Q: The target is a hemerythrin-like domain-containing protein from Micromonosporaceae.

Target sequence: MPDTDTPVTPGPEEDVVDLLLAQHAQIEQLFLLVVGGTGDTRRDAFDDLVKLLAAHETAEEEVVHPLARTLPGGGGDAMVDDRLDEERQAKETLQTLIKGGVDADGFDTGIVLLRDAVLTHARYEERYEFPQLRQHVPVDRLRSLATAVRAAEASAPTRPHPSAQSAKGNLAAGPVLAVIDRVRDAVRKPADS

Starting minibinder: MTKEELKKMSKEELIDLFKENMKEAQKYKEEYENGEDDDEDAFSRYFKLFRIILMILIILIFQ

Predicted complex (target, then binder):
Amino acid sequence: MPDTDTPVTPGPEEDVVDLLLAQHAQIEQLFLLVVGGTGDTRRDAFDDLVKLLAAHETAEEEVVHPLARTLPGGGGDAMVDDRLDEERQAKETLQTLIKGGVDADGFDTGIVLLRDAVLTHARYEERYEFPQLRQHVPVDRLRSLATAVRAAEASAPTRPHPSAQSAKGNLAAGPVLAVIDRVRDAVRKPADS
Amino acid sequence: MTKEELKKMSKEELIDLFKENMKEAQKYKEEYENGEDDDEDAFSRYFKLFRIILMILIILIFQ
Repeated sequence: MPDTDTPVTPGPEEDVVDLLLAQHAQIEQLFLLVVGGTGDTRRDAFDDLVKLLAAHETAEEEVVHPLARTLPGGGGDAMVDDRLDEERQAKETLQTLIKGGVDADGFDTGIVLLRDAVLTHARYEERYEFPQLRQHVPVDRLRSLATAVRAAEASAPTRPHPSAQSAKGNLAAGPVLAVIDRVRDAVRKPADS
Repeated sequence: MTKEELKKMSKEELIDLFKENMKEAQKYKEEYENGEDDDEDAFSRYFKLFRIILMILIILIFQ
């Protein structure tokens, strides 16, 4: 991911809210590059945006929304259902933009509408959901969740083949073991004493 | 697989399943490079595999 050389991976002390906030900032930056770009520059930024949005929204669905349904001040089932509807609508809009391509008539209007919807959704999470996670979920759990999201993103099939140092048939096995070891290390905190 | 089914598995079974899903993701990526799929299909497959991998990791952390 060349344009994403800036690390979005939080350090060992960062929690999952830190990770998601950094991703909100990166998403906003990618929208700026797509809206302000043309041709191959726009296409490359849009491809990066698609991948980041997909991973980001999946992490929210598995981490944030289940907690928000039950936490005080999280709005309960109705508000979380609204967030899931927003995510579904954004995915539908994104699929339309993907199918048409960055040069299609209507892409400029569509990407601006998508940006506005995604950023409004992100501001809601920042104001109403993320603070509830930090207030009510133990920090150790938030850190472990960040480790899990980082590990899944680092090992997801969307990453290109780098020149791997291992034999061809062992590429997936090598990264898998490293991911599992890092998750196990994060879970085995010295704080058990 | 559902989250409830995953929660019933042992740690060793979950690690094995994680490895299997990671290998499947790598195979799909390699096949995709040989013959480009429709963008919509590729998008769907990435979401499914990423979600399963993330669910397994979350359960491993809290088991």

A: All structures and binding outcomes here are predictions, with no experimental measurements behind them.

Q: Does F50V/L57K make the starting design a better or a worse binder?

A: A worse one, by prediction. Binder F50 sits against target A55, T58, A152 and E153, and binder L57 against target A151, A152 and V179. The candidate cannot be placed reliably, so its contacts are unknown. Losing the ring or bringing charge to a nonpolar patch could each be responsible.

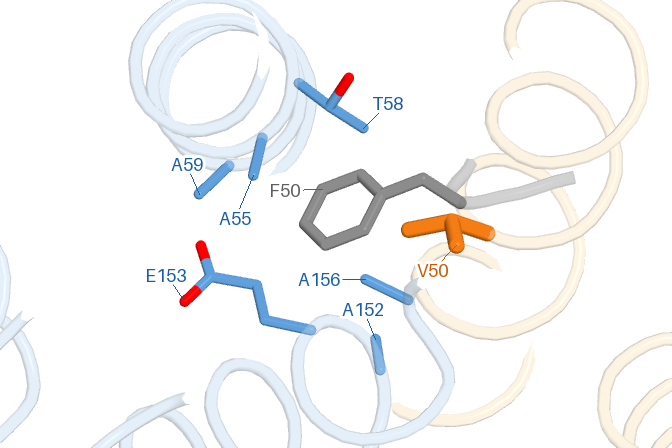
F50V, with the old side chain gray, the new one orange, and target residues including A55, T58 and A152 blue. In every panel, a dashed line is a polar contact in that particular model; some don't hold up in repeat predictions, and the text doesn't count them.

Q: How does F50Y/L57Y compare with the baseline, the best design so far?

A: It probably underperforms, and its binding position is uncertain. Tyrosine adds a hydroxyl at binder position 50 and bulk at 57. The alanine-rich surface opposite may have no room for one or both.

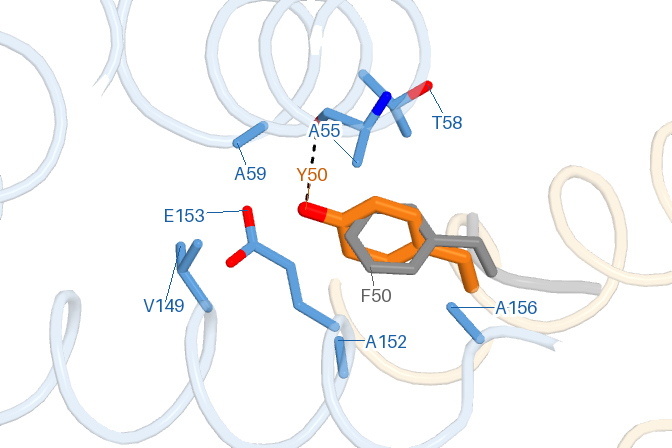
F50Y beside target A55, T58, A152 and E153.

Q: Is A25I/L49M a good or a bad idea for binding?

A: Neither; predicted binding holds steady. Binder I25 reaches target P157, which the alanine does not, while position 49 makes no lasting contact either way. The starting design remains the baseline.

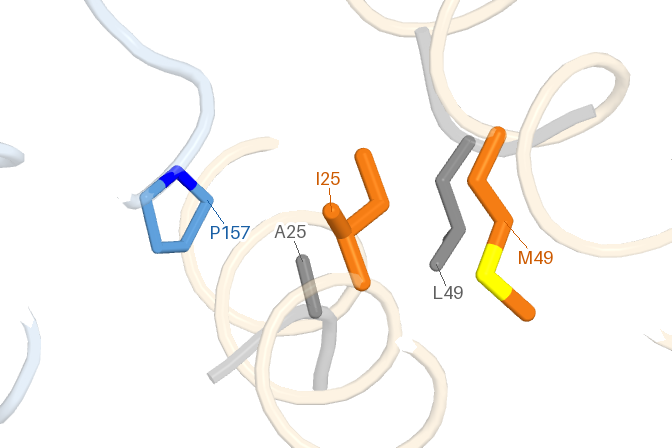
A25I/L49M with target P157.

Q: Does L54F give a better or a worse binder?

A: A worse binder is expected. Binder L54 nestles among target A59, E62, A148, V149 and A152, and with phenylalanine no dependable arrangement emerges. This replacement acts alone, which suggests that the space between these target helices fits leucine better than a broad, rigid ring.

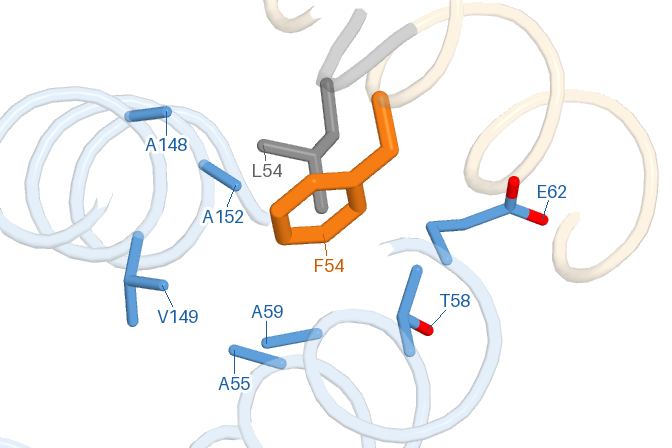
L54F among target A59, E62, V149 and A152.

Q: Evaluate E30K/F50R against the baseline.

A: It probably falls short. Binder E30 has no regular target partner, whereas F50 lies in the middle of the interface. The new contacts are unresolved, but burying arginine's charge where a phenyl ring sits is a plausible cost.

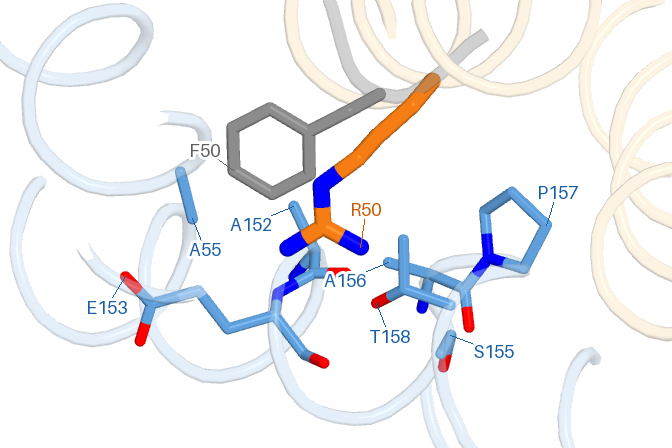
F50R overlaid on the baseline's pose, near target A55, A152 and E153.

Q: K19V/L54W: good idea or bad?

A: Bad; modelled binding drops. Binder K19 leans on target I180, and the candidate has no clear placement to show whether valine does too. Tryptophan probably crowds the leucine's site, in line with L54F.

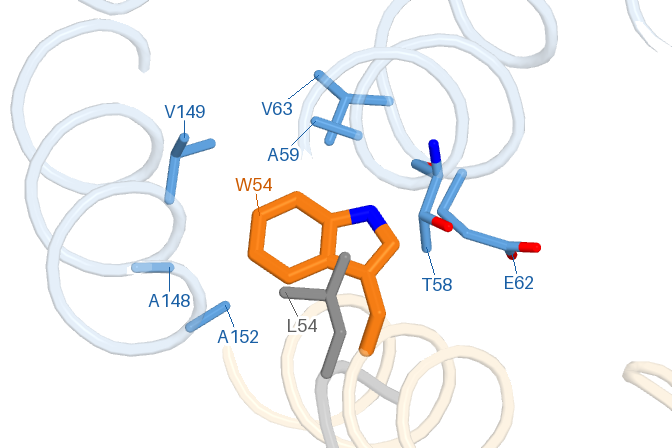
L54W among target T58, A59, E62 and V149.

Q: Is the binder better or worse with K3I/L57I?

A: Predicted to be worse, with no trustworthy bound structure. Isoleucine cannot keep binder K3's salt bridge to target E62. At binder position 57, it branches closer to the backbone than leucine and may fit differently. The two effects cannot be separated.

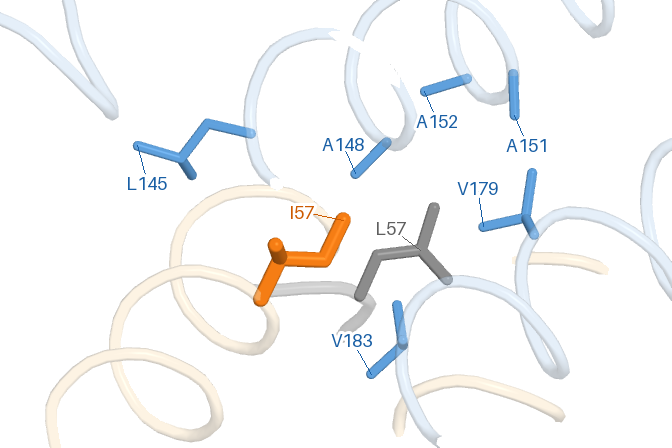
L57I near target A151, A152 and V179.

Q: How does F43A/R51F measure up to the baseline?

A: It probably does worse. Binder F43 covers target V50 and A54, and binder R51 forms salt bridges with target E61 and E62. Where the candidate sits is unclear, but it gives up both nonpolar surface and a complementary charge, and either may matter.

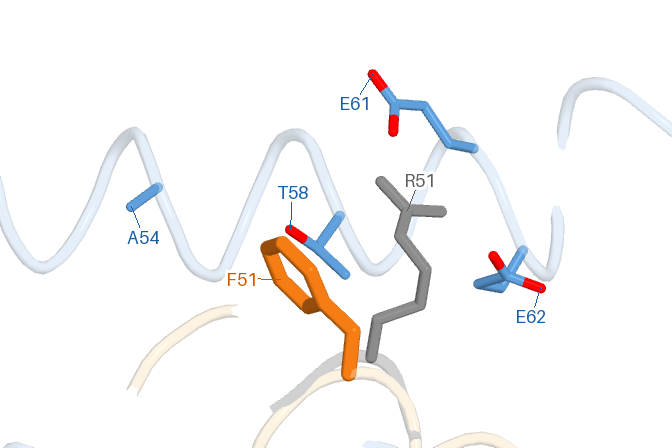
R51F overlaid on the baseline's pose, near target T58, E61 and E62.

Q: Is K19Y/L54K a good or a bad idea?

A: A bad one; computed binding weakens. No reliable placement shows whether tyrosine keeps binder K19's contact with target I180. Lysine at binder position 54 would put a charge in a mostly nonpolar site, a cost that nearby target E62 may not offset.

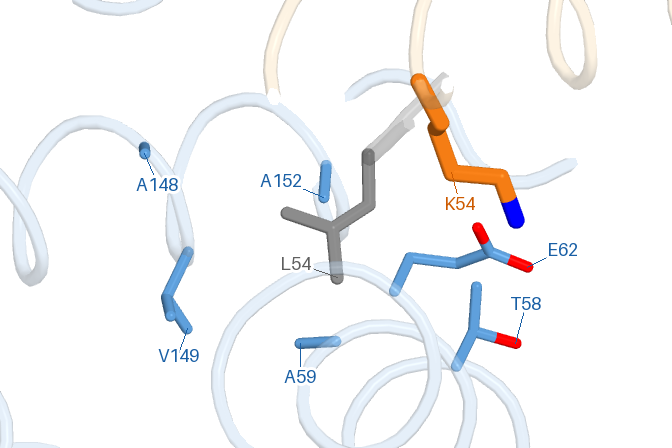
L54K among target A59, E62, A148 and V149.

Q: Does Q26F/Y46W make a better or a worse binder?

A: A far better one, by prediction, and it becomes the baseline. Binder Q26 has no stable contact, but F26 lies against target A154, S155 and V176. Binder Y46 meets only target P157, whereas W46 spans S155, A156 and P157 and hydrogen bonds to S155, including its backbone.

Broad rings can cover such small residues, and tryptophan also offers a hydrogen-bond donor. That may explain the gain, though neither replacement can be credited alone.

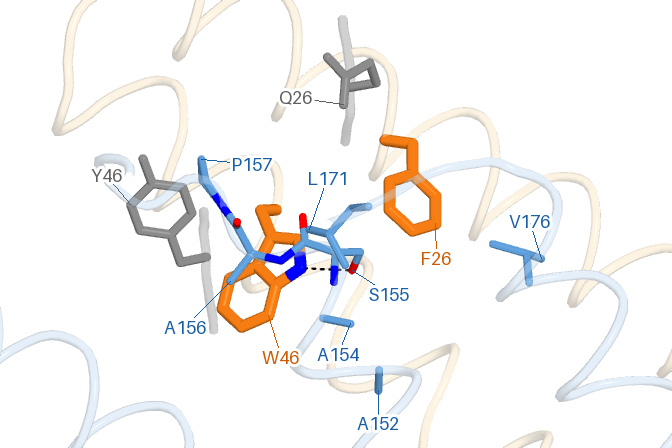
Q26F/Y46W with target A154, S155, P157 and V176.

Q: Evaluate F47L against this baseline.

A: It probably outperforms it, and is carried forward. Binder F47 contacts target A54 and T58, while leucine keeps only A54. However, binder F43 now reaches target P157, binder W46 reaches target A55, and binder D39 no longer sits close to the like-charged target D47. The smaller side chain may let its neighbors settle more snugly.

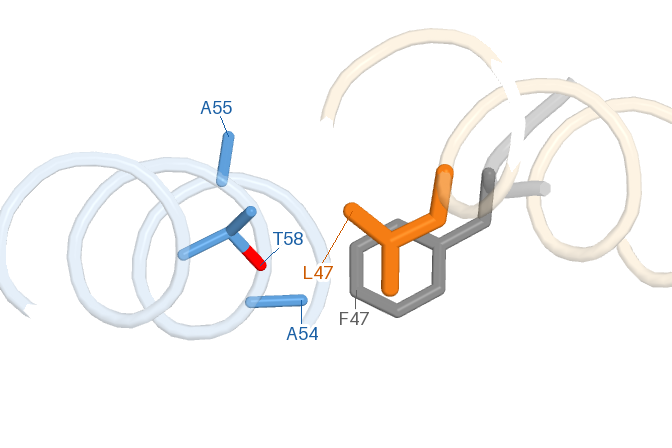
F47L beside target A54, A55 and T58.

Q: Q63E: good or bad for binding?

A: Neither; expected affinity is about level, so the baseline stays. The binder's terminal residue has no persistent target contact in either form, which may be why the added charge matters little.

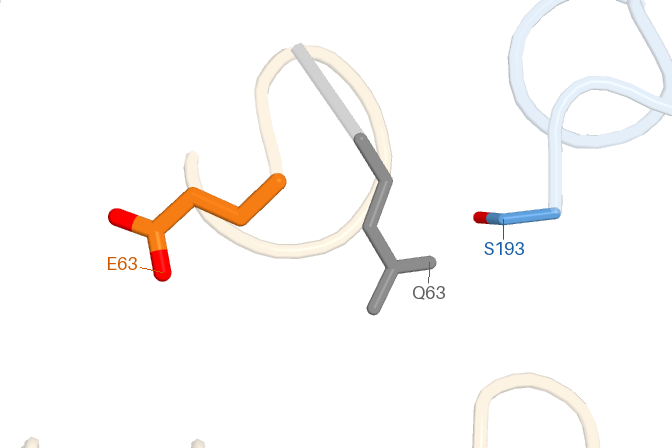
Q63E with target S193.

Q: Is the binder better or worse with Y28I/I58V?

A: Better in the predictions, and both replacements are kept. Binder Y28 only grazes target P157, while I28 rests against it. Binder I58 contacts target E62 and V63, which the shorter valine merely brushes. Binder K29 also gains a hydrogen bond to the backbone of target A154. A closer fit around the proline's loop could be the reason, but neither replacement is assessed alone.

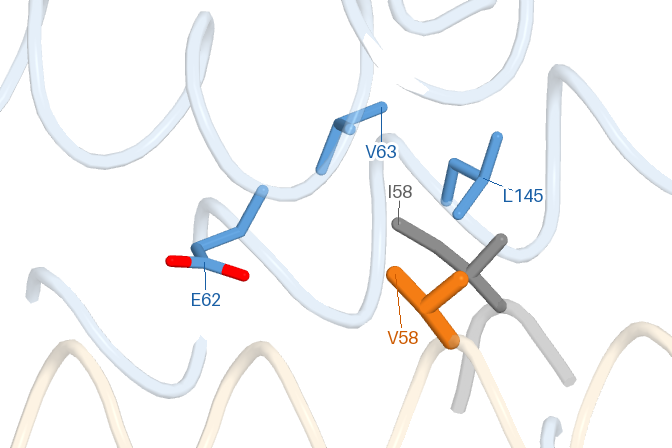
I58V near target E62, V63 and L145.

Q: How does K29R/D39I compare with the baseline?

A: It probably matches it, and is not kept. Binder R29 retains lysine's hydrogen bond to the backbone of target A154 but loses the one to A156. Binder position 39 trades a salt bridge with target K51 for contact with P157 and T158. The gains and losses may cancel.

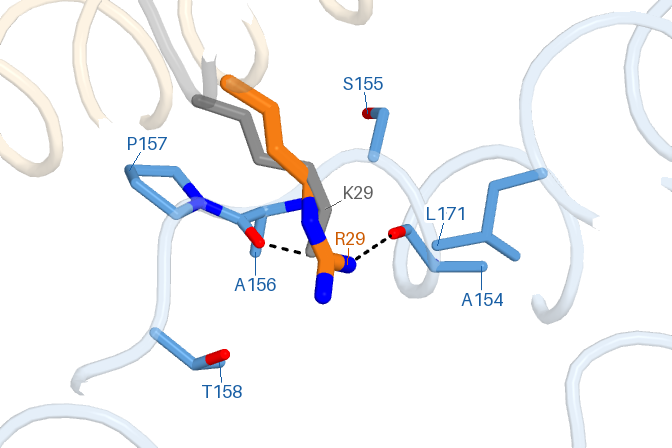
K29R beside target A154, S155, A156 and P157.

Q: Is Y32W/V58M a good or a bad idea?

A: Neither; modelled binding hardly moves, and the baseline stands. Binder W32 covers target P157 and T158, just as tyrosine does. Binder M58 extends to target V63 and L67, but binder K29 loses part of its hold on the target's loop. The extra bulk brings no evident net benefit.

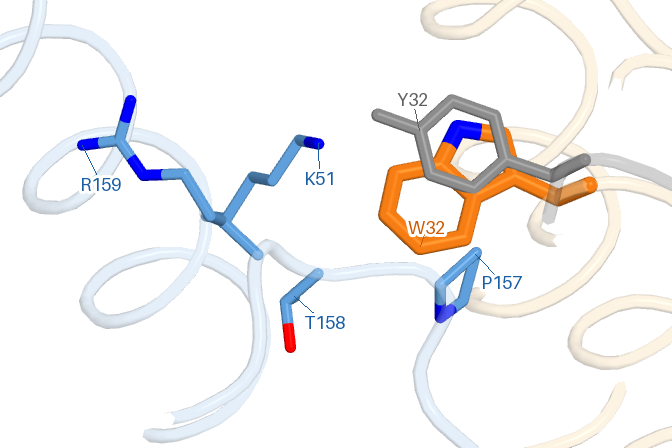
Y32W near target P157, T158 and R159.

Q: Does D37L/L57A give a better or a worse binder?

A: A better binder is predicted, and it becomes the baseline. Binder position 37, in a loop, stays out of regular contact. Binder L57 by now meets target A148, V179 and V183, while alanine only skims A148. The contacts do not readily explain the gain. Alanine may ease crowding or favor the helix, or removing the aspartate's charge may help.

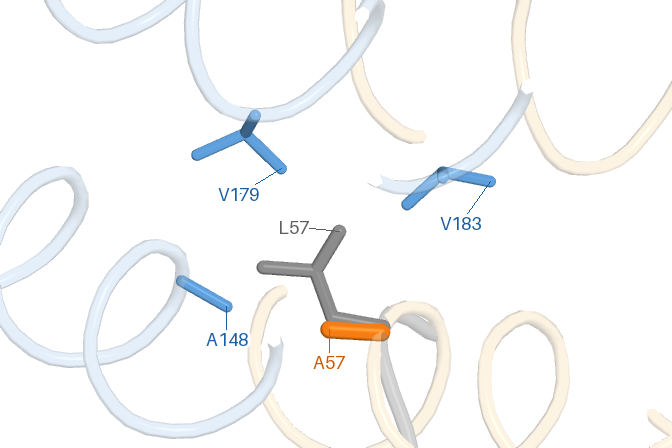
L57A near target A148, V179 and V183.

Q: Evaluate Q63M against the baseline.

A: It probably performs about the same, and is not adopted. Binder Q63 has only glancing contact with target V187, and methionine finds no lasting partner.

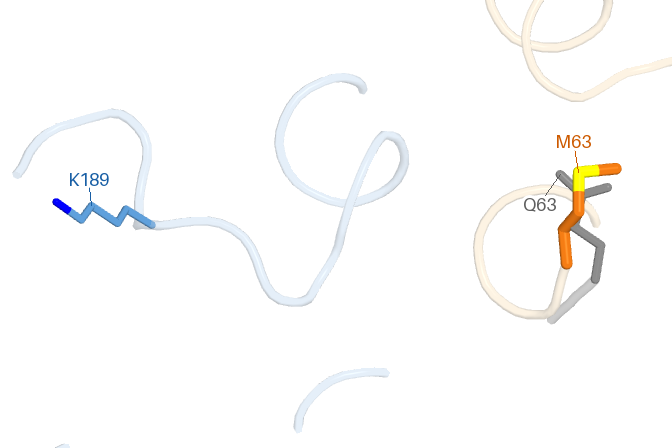
Q63M with target K189.

Q: Which design comes out best overall?

A: The one carrying Q26F/Y28I/D37L/Y46W/F47L/L57A/I58V. It is predicted to bind far better than the start, with a confidently modelled interface.

Its sequence: MTKEELKKMSKEELIDLFKENMKEAFKIKEEYENGELDDEDAFSRWLKLFRIILMIAVILIFQ

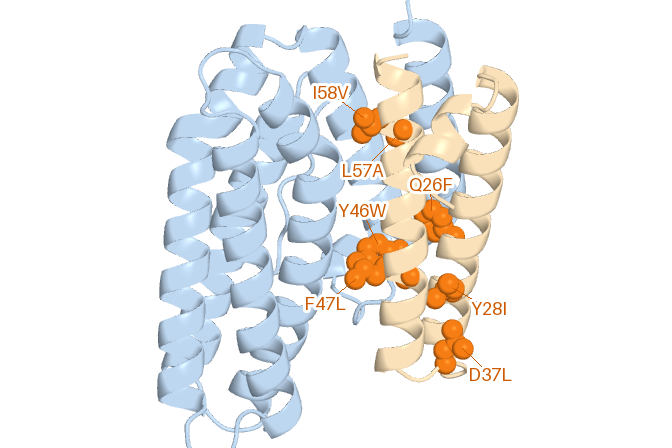
The whole final complex, with the target pale blue, the binder pale orange, and side chains that differ from the start as orange spheres.

Q: What does this target want from a binder?

A: The predictions favor closely fitting nonpolar side chains against the target's alanine-rich helices: leucine at binder position 54 and, judging from paired replacements, phenylalanine at 50. Along target A154 to P157, they favor binder F26 and W46 together, with I28 against the proline and K29 hydrogen bonding to the backbone. The best design also keeps positive K3 and R51 facing the acidic patch at target E61 and E62.

They disfavor aromatic rings or lysine at binder position 54, and candidates with valine, tyrosine or arginine at 50. Bulk is not a general remedy: the smaller leucine is preferred at binder position 47, and alanine at 57 and valine at 58 each belong to a favorable pair. Replacements at the binder's C-terminus make little predicted difference.